A tryptophan on a strand of the target lay among methionine, proline and other nonpolar side chains, with an arginine and an aspartate also lining the site. The target was a DUF2288 domain-containing protein from Paraburkholderia, and the binder was a helical minibinder of 81 residues. All structures and binding outcomes here were computed, and none was measured.

Target sequence: MVWFIVTPARAGARRRTPPRTNAMLPANTMTSPDTPQSPLYEKLLGETAKIGWTELEHFFARGMLLRVARDLDLVSVAEAIANDDTPQVTQWLSAGLVERVQAETAADFAARDPELWAVVVSPWVCVQERG

Starting binder: SPDIKALEEFIKTVDEAPPEEALNFTEKLKEFVEKASEELKRYIRRATTFLLIMKGMEPKEAKKAFVEFLEEILEELKAAQ

Modelled complex:
């Protein structure tokens, strides 16, 4: 069970979480201050952590690593997968906004060691490059 | 437990199927979910999205991953009992 390899989202300081409040995110409709987030969203947000490629490599090797496009809300993607929101996940997969990490992307992550943020929705690890 | 036995039999069905029948896993899963108790449904509802994300994976790898996923669900169900 790979679920425990990604430590609880409290692995770091407040800086590692997405923006501290849901207030005033002008371009991102997923975190509107007038829309309450679900308890599951808040749980997944708290479990989101900064991580290095070496800690993700095993999940890639098993085909369980999902890349999330920079313009999506990582936590919203994880929530949709956890809720079995098949229509939404189908749409993201078809658009290439979510995909299983391929060898080319894995090699790029290994070479550059970029700032990656991850959240676990067993058996998946959802990862997004920031910066 | 009837839920544990049902899931064990489903896992066996998937494990014994040839990998090239991966499209049939989605259909088999739908039939299994429709007959599952409400408790069992809560544990296996993620399986539909799992199969969706696995599309395009090599059939042997996809089958192995699906069996491993279902076995993890089985362990969670056993721990809850």
């Amino acid at each position: 069970m790979v679920w425990f390899i990604v430590t609880p989202a409290r692995a770091g300081a407040r800086r590692r979480t997405p923006p501290r409040t849901n207030a005033m995110l002008p371009a991102n409709t997923m975190t509107s201050p007038d829309t309450p987030q679900s308890p599951l969203y808040e749980k997944l947000l708290g479990e989101t952590a900064k991580i290095g490629w070496t800690e993700l490599e095993h999940f890639f090797a098993r085909g369980m690593l999902l890349r999330v496009a920079r313009d999506l809300d990582l936590v919203s993607v994880a929530e949709a997968i956890a809720n079995d929101d098949t229509p939404q996940v189908t749409q993201w997969l078809s658009a290439g906004l979510v995909e299983r990490v391929q060898a080319e992307t894995a090699a790029d992550f290994a070479a550059r060691d970029p700032e990656l943020w991850a959240v676990v929705v067993s058996p998946w690890v959802c990862v997004q490059e920031r910066g | 437990s009837p839920d544990i036995k049902a899931l064990e039999e489903f896992i066996k069905t998937v494990d014994e199927a040839p990998p090239e029948e991966a499209l049939n896993f989605t259909e088999k899963l739908k039939e299994f979910v429709e007959k599952a108790s409400e408790e069992l449904k809560r544990y296996i509802r993620r399986a539909t999205t799992f199969l969706l994300i696995m599309k395009g994976m090599e059939p042997k790898e996809a089958k192995k991953a699906f069996v491993e996923f279902l076995e993890e669900i089985l362990e969670e169900l056993k721990a809850a009992q």

The starting binder met the site mainly through helix 3 and the following loop. Mutations below are in the binder, and each design was compared with the reference, the best design up to that point.

## Design 1

Arg46Val, Leu52Val and Gly56Arg were made together. Arg46 had hydrogen-bonded to the backbone of target Ser122, Leu52 had packed against target Thr86, Val89, Thr90 and Leu93, and Gly56 had grazed target Arg100. The predicted call was far worse. No reliable binding position emerged, and the design could not show which mutation was responsible.

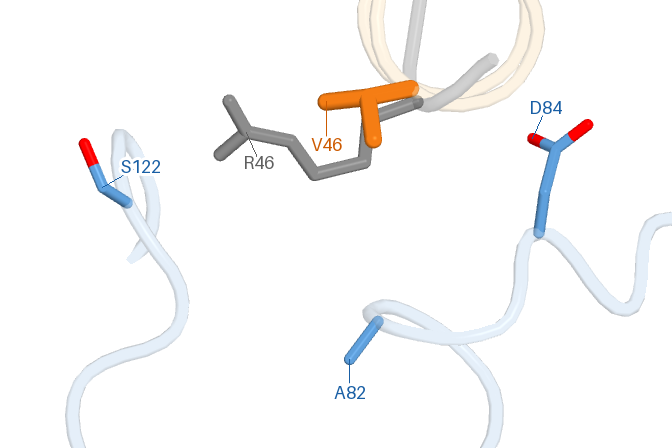
Arg46Val, laid onto the earlier pose near target Ala82, Asp84 and Ser122, with the old side chain gray, the new one orange and target residues blue. The close-ups each come from a single predicted structure, whose polar contacts are dashed; some don't hold up in repeat predictions, and the text doesn't count them.

## Design 2

Thr48His replaced a helix 3 residue that only brushed target Asp84 and Thr86. Of the reference and the variant, the better predicted binder was the variant, which became the reference. His48 packed against Asp84 and hydrogen-bonded to it, including through the backbone, while binder Arg46 gained contact with target Ala82. The longer, polar imidazole probably reached an acidic partner that threonine had hardly used.

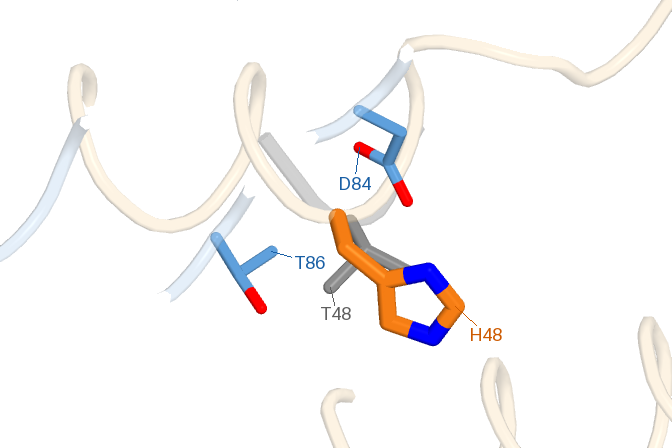
Thr48His with target Asp84 and Thr86.

## Design 3

Leu23Pro, Thr26Pro and Val33Phe changed helix 2 residues that had no lasting target contact. Predicted affinity improved over the reference, and all three were carried forward. The new residues stayed off the target too, but binder Arg45 gained a hydrogen bond to the backbone of target Asn83, and Arg46 left Ala82. Helix 2 may have influenced how helix 3 was presented, though the contacts did not explain the gain.

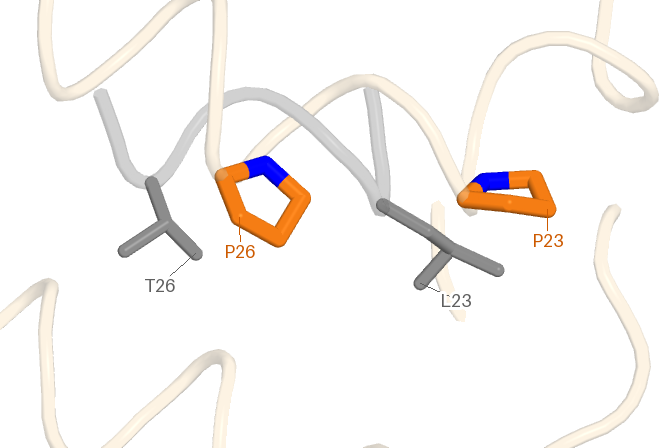
Leu23Pro and Thr26Pro, with no target residue close enough to draw.

## Design 4

Phe50Glu, Met54Asp and Lys55Tyr were combined. Phe50 had rested on target Pro123 and Trp124, Met54 on target Met64 and Trp124, and the Lys55 backbone had hydrogen-bonded to target Arg100. The call was far worse predicted binding. The model could not place the binder with confidence, plausibly because two carboxylates now faced a nonpolar patch.

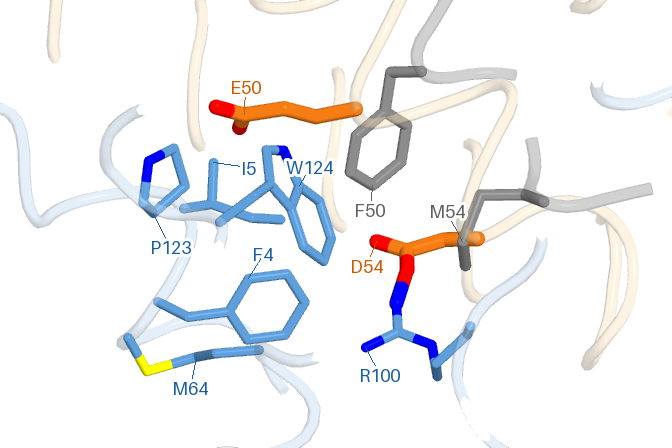
Phe50Glu and Met54Asp with target Phe4, Ile5, Met64, Arg100, Pro123 and Trp124.

## Design 5

Phe50Glu alone replaced the ring lying against target Pro123 and Trp124. Between the two, the reference was by far the better predicted binder. Glu50 hydrogen-bonded to Trp124 but gave up the packing. Contacts shifted along the helix, and binder His48 lost a hydrogen bond to target Asp84. The new bond apparently could not repay the lost ring and the cost of drawing a charge out of water.

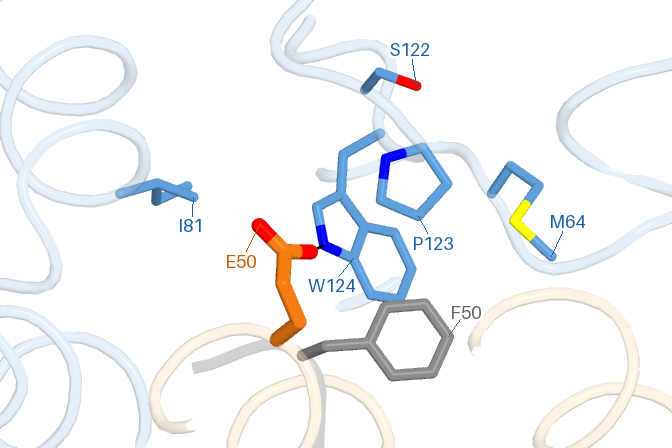
Phe50Glu with target Met64, Ile81, Ser122, Pro123 and Trp124.

## Design 6

Arg46Ala, Lys55Gln and Met57Tyr came next. Arg46 had bonded to the backbone of target Ser122, the Lys55 backbone to target Arg100, and Met57 had lain against target Gly63 and Arg100. Predicted affinity declined from the reference. The binder shifted, bringing Ala46 against target Pro123 and Trp124. Gln55 and Tyr57 no longer held Arg100, and binder Thr49 lost its hydrogen bonds to target Asp84. Loosening both polar anchors probably outweighed the new contacts.

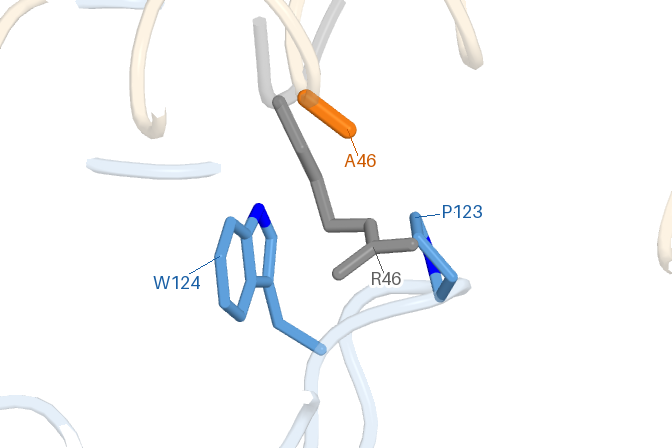
Arg46Ala with target Pro123 and Trp124, the old binder laid onto the new pose.

## Design 7

Arg42Pro, Leu52Val and Phe69His were made together. Arg42 had no stable target contact, Leu52 had packed against target Thr86, Val89, Thr90 and Leu93, and Phe69 against target Pro123. The predicted call was better, and this became the reference.

In a shifted pose, Pro42 grazed target Asp84, Val52 kept only Thr86, and His69 still met Pro123. Binder Phe50 gained target Met64, Arg45 packed against Asp84, and His48 against Thr86, although Arg45, Arg46 and His48 each lost hydrogen bonding. The helix may have seated better on the nonpolar patch, but no single mutation could be credited.

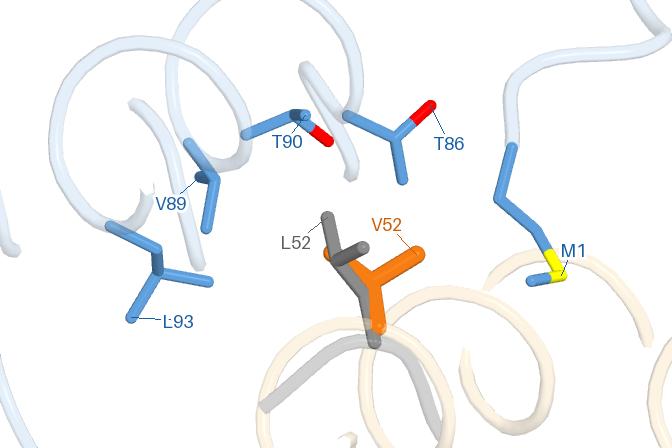
Leu52Val with target Met1, Thr86, Val89, Thr90 and Leu93.

## Design 8

Gly56Arg alone changed the loop residue that lightly touched target Arg100. Of the pair, the reference was expected to bind far better. The variant had no dependable pose. The loop may need a backbone shape that favors glycine, and a positive charge beside Arg100 could have added repulsion. This mutation might by itself account for design 1.

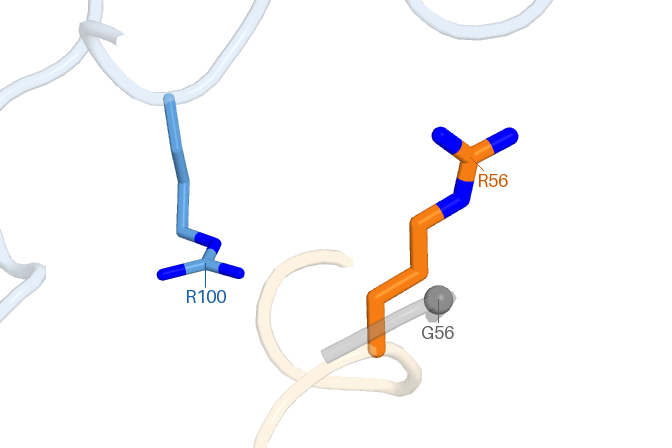
Gly56Arg with target Arg100.

## Design 9

Met54Lys, Met57Leu and Ala65Glu were combined. Met54 had packed against target Trp124 and bonded through its backbone to target Arg100, Met57 had leaned on Arg100, and Ala65 had grazed target Met64. Predicted affinity fell far below the reference. Lys54 packed against Met64 and Trp124 but brought its charge close to Arg100, while Leu57 and Glu65 made no lasting contact. Repulsion and lost loop packing may both have contributed.

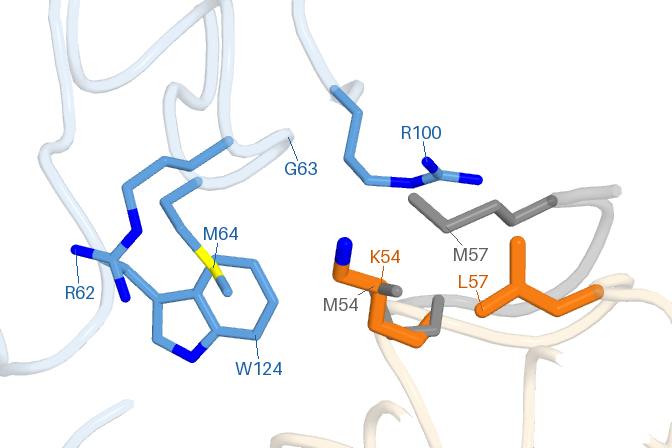
Met54Lys and Met57Leu with target Arg62, Gly63, Met64, Arg100 and Trp124.

## Design 10

Phe50Glu was joined by Ile53Val and Glu72Leu. Phe50 had covered target Met64, Pro123 and Trp124. Ile53 had nestled among target Leu66, Ile81, Val89, Arg100 and Trp124, and Glu72 had formed a salt bridge with target Arg62. The predicted call was far worse. No trustworthy pose remained. Phe50Glu had already been costly alone, so little could be inferred about the other two.

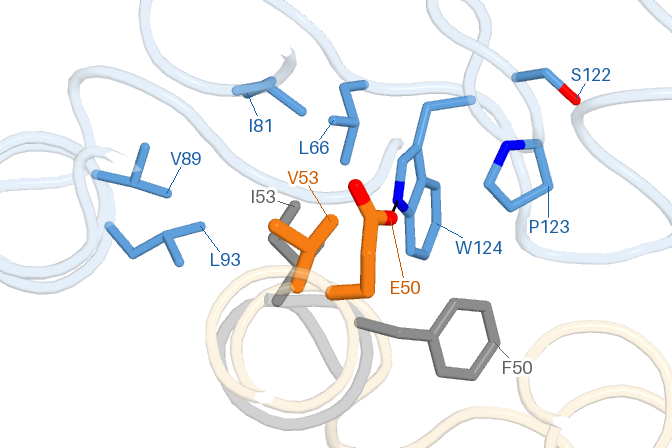
Ile53Val and Phe50Glu with target Leu66, Ile81, Val89, Leu93, Ser122, Pro123 and Trp124.

## Design 11

Pro26Ala, Lys30Thr and Pro42Ile changed two helix 2 residues away from the target and a proline that brushed target Asp84. The better predicted binder, by a wide margin, was the reference. None of the new residues held the target, yet the pose moved, and binder Arg45, His48 and Ile53 lost packing against target Asp84, Thr86 and Ile81, respectively. The effect was probably indirect, perhaps through the prolines' influence on helix geometry.

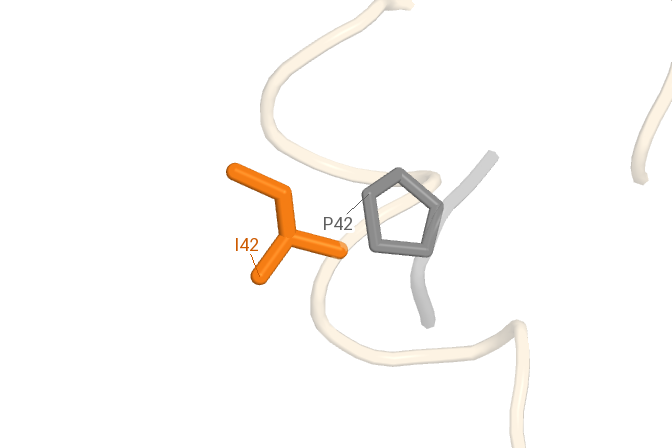
Pro42Ile, with no target residue near enough to draw.

## Design 12

Pro42Ile came with Thr49Tyr and Phe50Val. Pro42 had grazed target Asp84, Thr49 had packed against and hydrogen-bonded to it, and Phe50 had covered target Met64, Pro123 and Trp124. Expected affinity dropped steeply from the reference. The binder could not be placed reliably. Tyrosine may have been too bulky for the threonine's position, and valine too small to replace the ring.

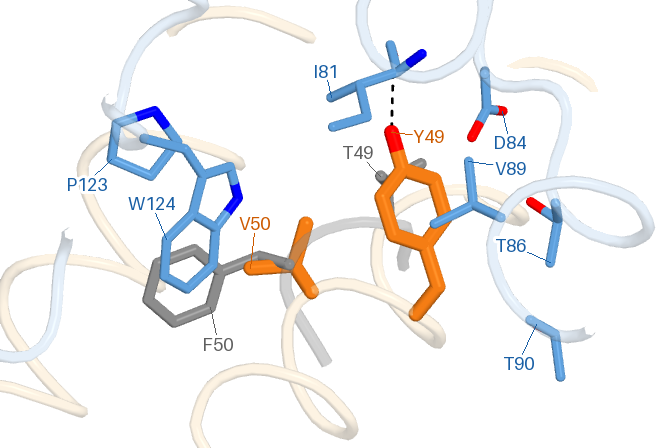
Thr49Tyr and Phe50Val with target Ile81, Asp84, Thr86, Val89, Thr90, Pro123 and Trp124.

## Design 13

Arg46Phe, Ile53Met and Gly56Ser were made together. Arg46 had only brushed target Asp84 and Gly56 target Arg100, whereas Ile53 had filled the pocket around target Leu66, Ile81 and Trp124. The call was far worse predicted binding. The pose was uncertain. Methionine may have fitted the pocket poorly, or the loop may again have needed its glycine.

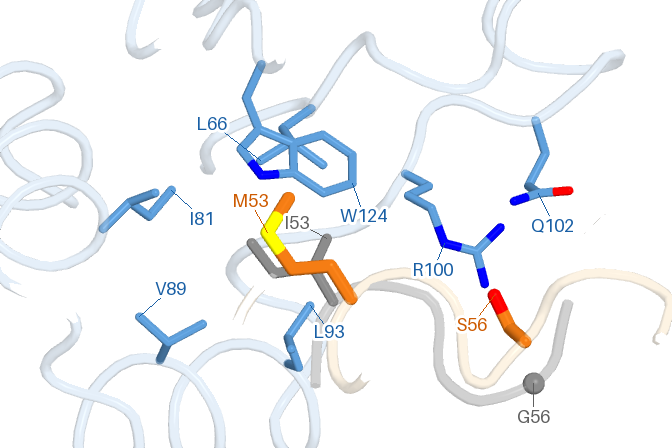
Ile53Met and Gly56Ser, laid onto the earlier pose with target Leu66, Ile81, Val89, Leu93, Arg100, Gln102 and Trp124.

## Design 14

His69Ser removed the helix 4 ring that packed against target Pro123. Of the two, the reference was much the stronger predicted binder. Ser69 scarcely reached Pro123, and the pose shifted. Both phenylalanine and histidine had packed there, suggesting that a flat ring against the proline helped to position the binder.

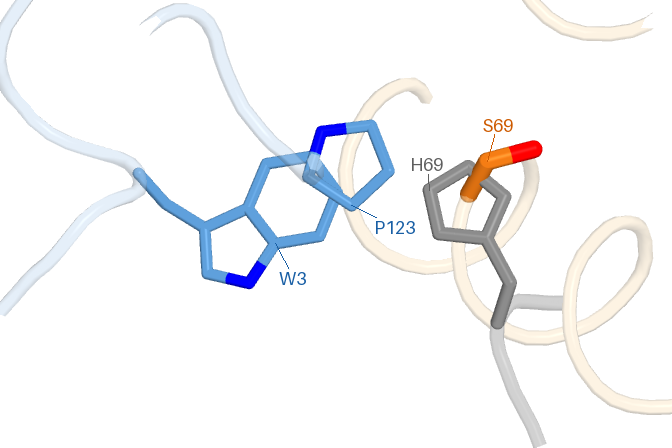
His69Ser with target Trp3 and Pro123.

## Design 15

Arg46Ala, Val52Ile and Ile53Val were combined. Arg46 had grazed target Asp84, Val52 had rested on target Thr86, and Ile53 had occupied the pocket beside target Trp124. Predicted affinity declined sharply from the reference. No convincing pose was found. Valine may have underfilled the pocket, although it was never tried there alone.

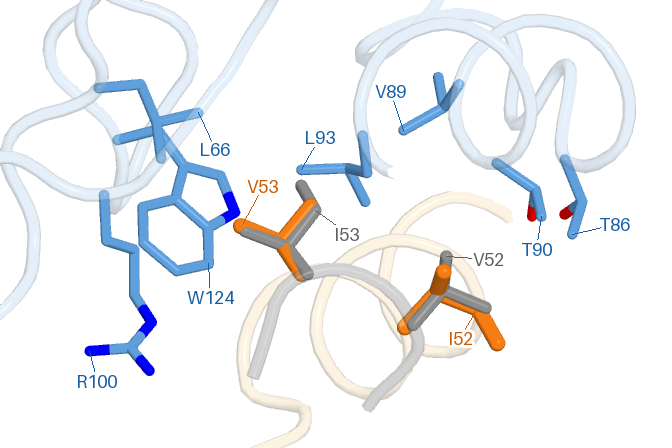
Ile53Val and Val52Ile with target Leu66, Thr86, Val89, Thr90, Leu93, Arg100 and Trp124.

## Design 16

Phe33Ile, Ile44Thr and Arg45Val changed two residues without lasting target contact and an arginine that packed against target Asp84. The predicted call was far worse. Val45 still met Asp84, but the binder moved. Its Ile53 left target Ile81, His48 left target Thr86, and Lys55 lost its backbone bond to target Arg100. Removing a positive charge near Asp84 or altering the binder's internal packing could have been responsible.

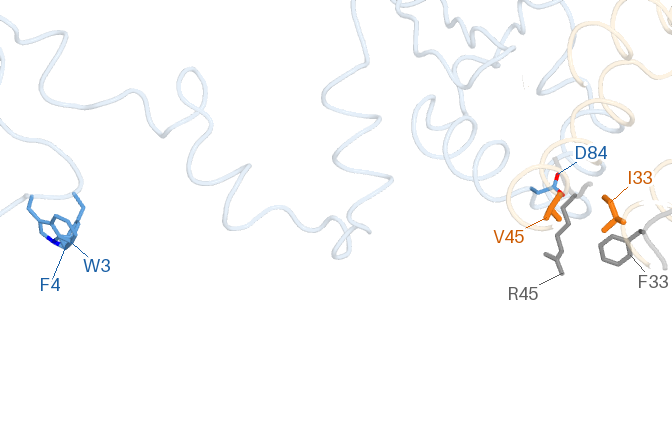
Arg45Val and Phe33Ile with target Trp3, Phe4 and Asp84.

## Design 17

Met57Ile changed the loop residue lying against target Arg100. Between reference and variant, the prediction strongly favored the reference. Ile57 still packed against Arg100, but the backbones of binder Ile53 and Lys55 lost their hydrogen bonds to it. Methionine's flexible, unbranched chain probably suited this spot, since tyrosine and leucine had lost the contact altogether in combined designs.

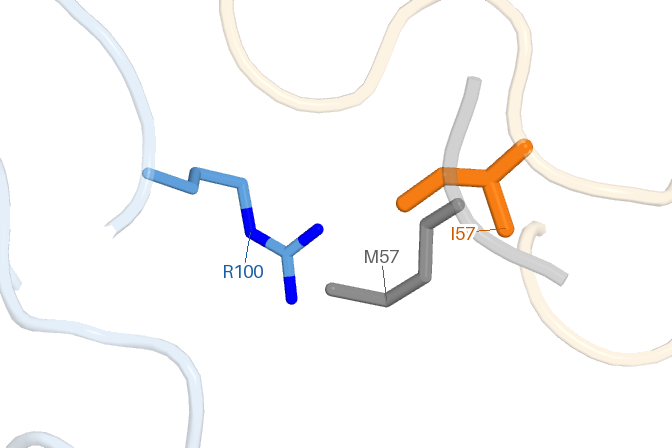
Met57Ile with target Arg100.

## The resulting binder

Design 7 was the best overall, with a confidently modelled interface and far better predicted binding than the start. It carried Leu23Pro, Thr26Pro, Val33Phe, Arg42Pro, Thr48His, Leu52Val and Phe69His.

Final binder: SPDIKALEEFIKTVDEAPPEEAPNFPEKLKEFFEKASEELKPYIRRAHTFLVIMKGMEPKEAKKAFVEHLEEILEELKAAQ

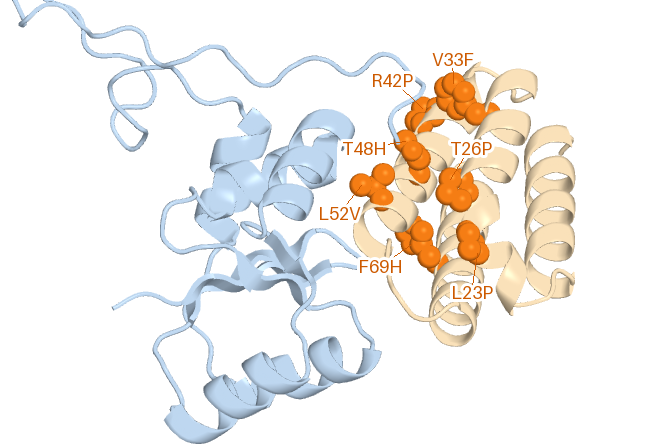
The whole final complex, with the target pale blue, the binder pale orange and side chains that differ from the start as orange spheres.

## What the target favored

The predictions favored nonpolar side chains around target Trp124: an aromatic at binder position 50, isoleucine at 53 and methionine at 54, though the last two were changed only in combination. A ring at 69 suited target Pro123, and valine was enough at 52.

Polar contacts flanked this core. Target Asp84 and Thr86 were served by binder Arg45, His48 and Thr49, and target Arg62 paired with binder Glu72. Target Arg100 bonded to the backbone of binder residues 53 to 55, apparently helped by Gly56 and Met57.

The predictions disfavored charge in the nonpolar patch, positive side chains near Arg100, a small residue at 69, and replacing Gly56 or Met57. Designs that altered residues away from the interface moved predicted binding in both directions, so those positions could not be treated as neutral.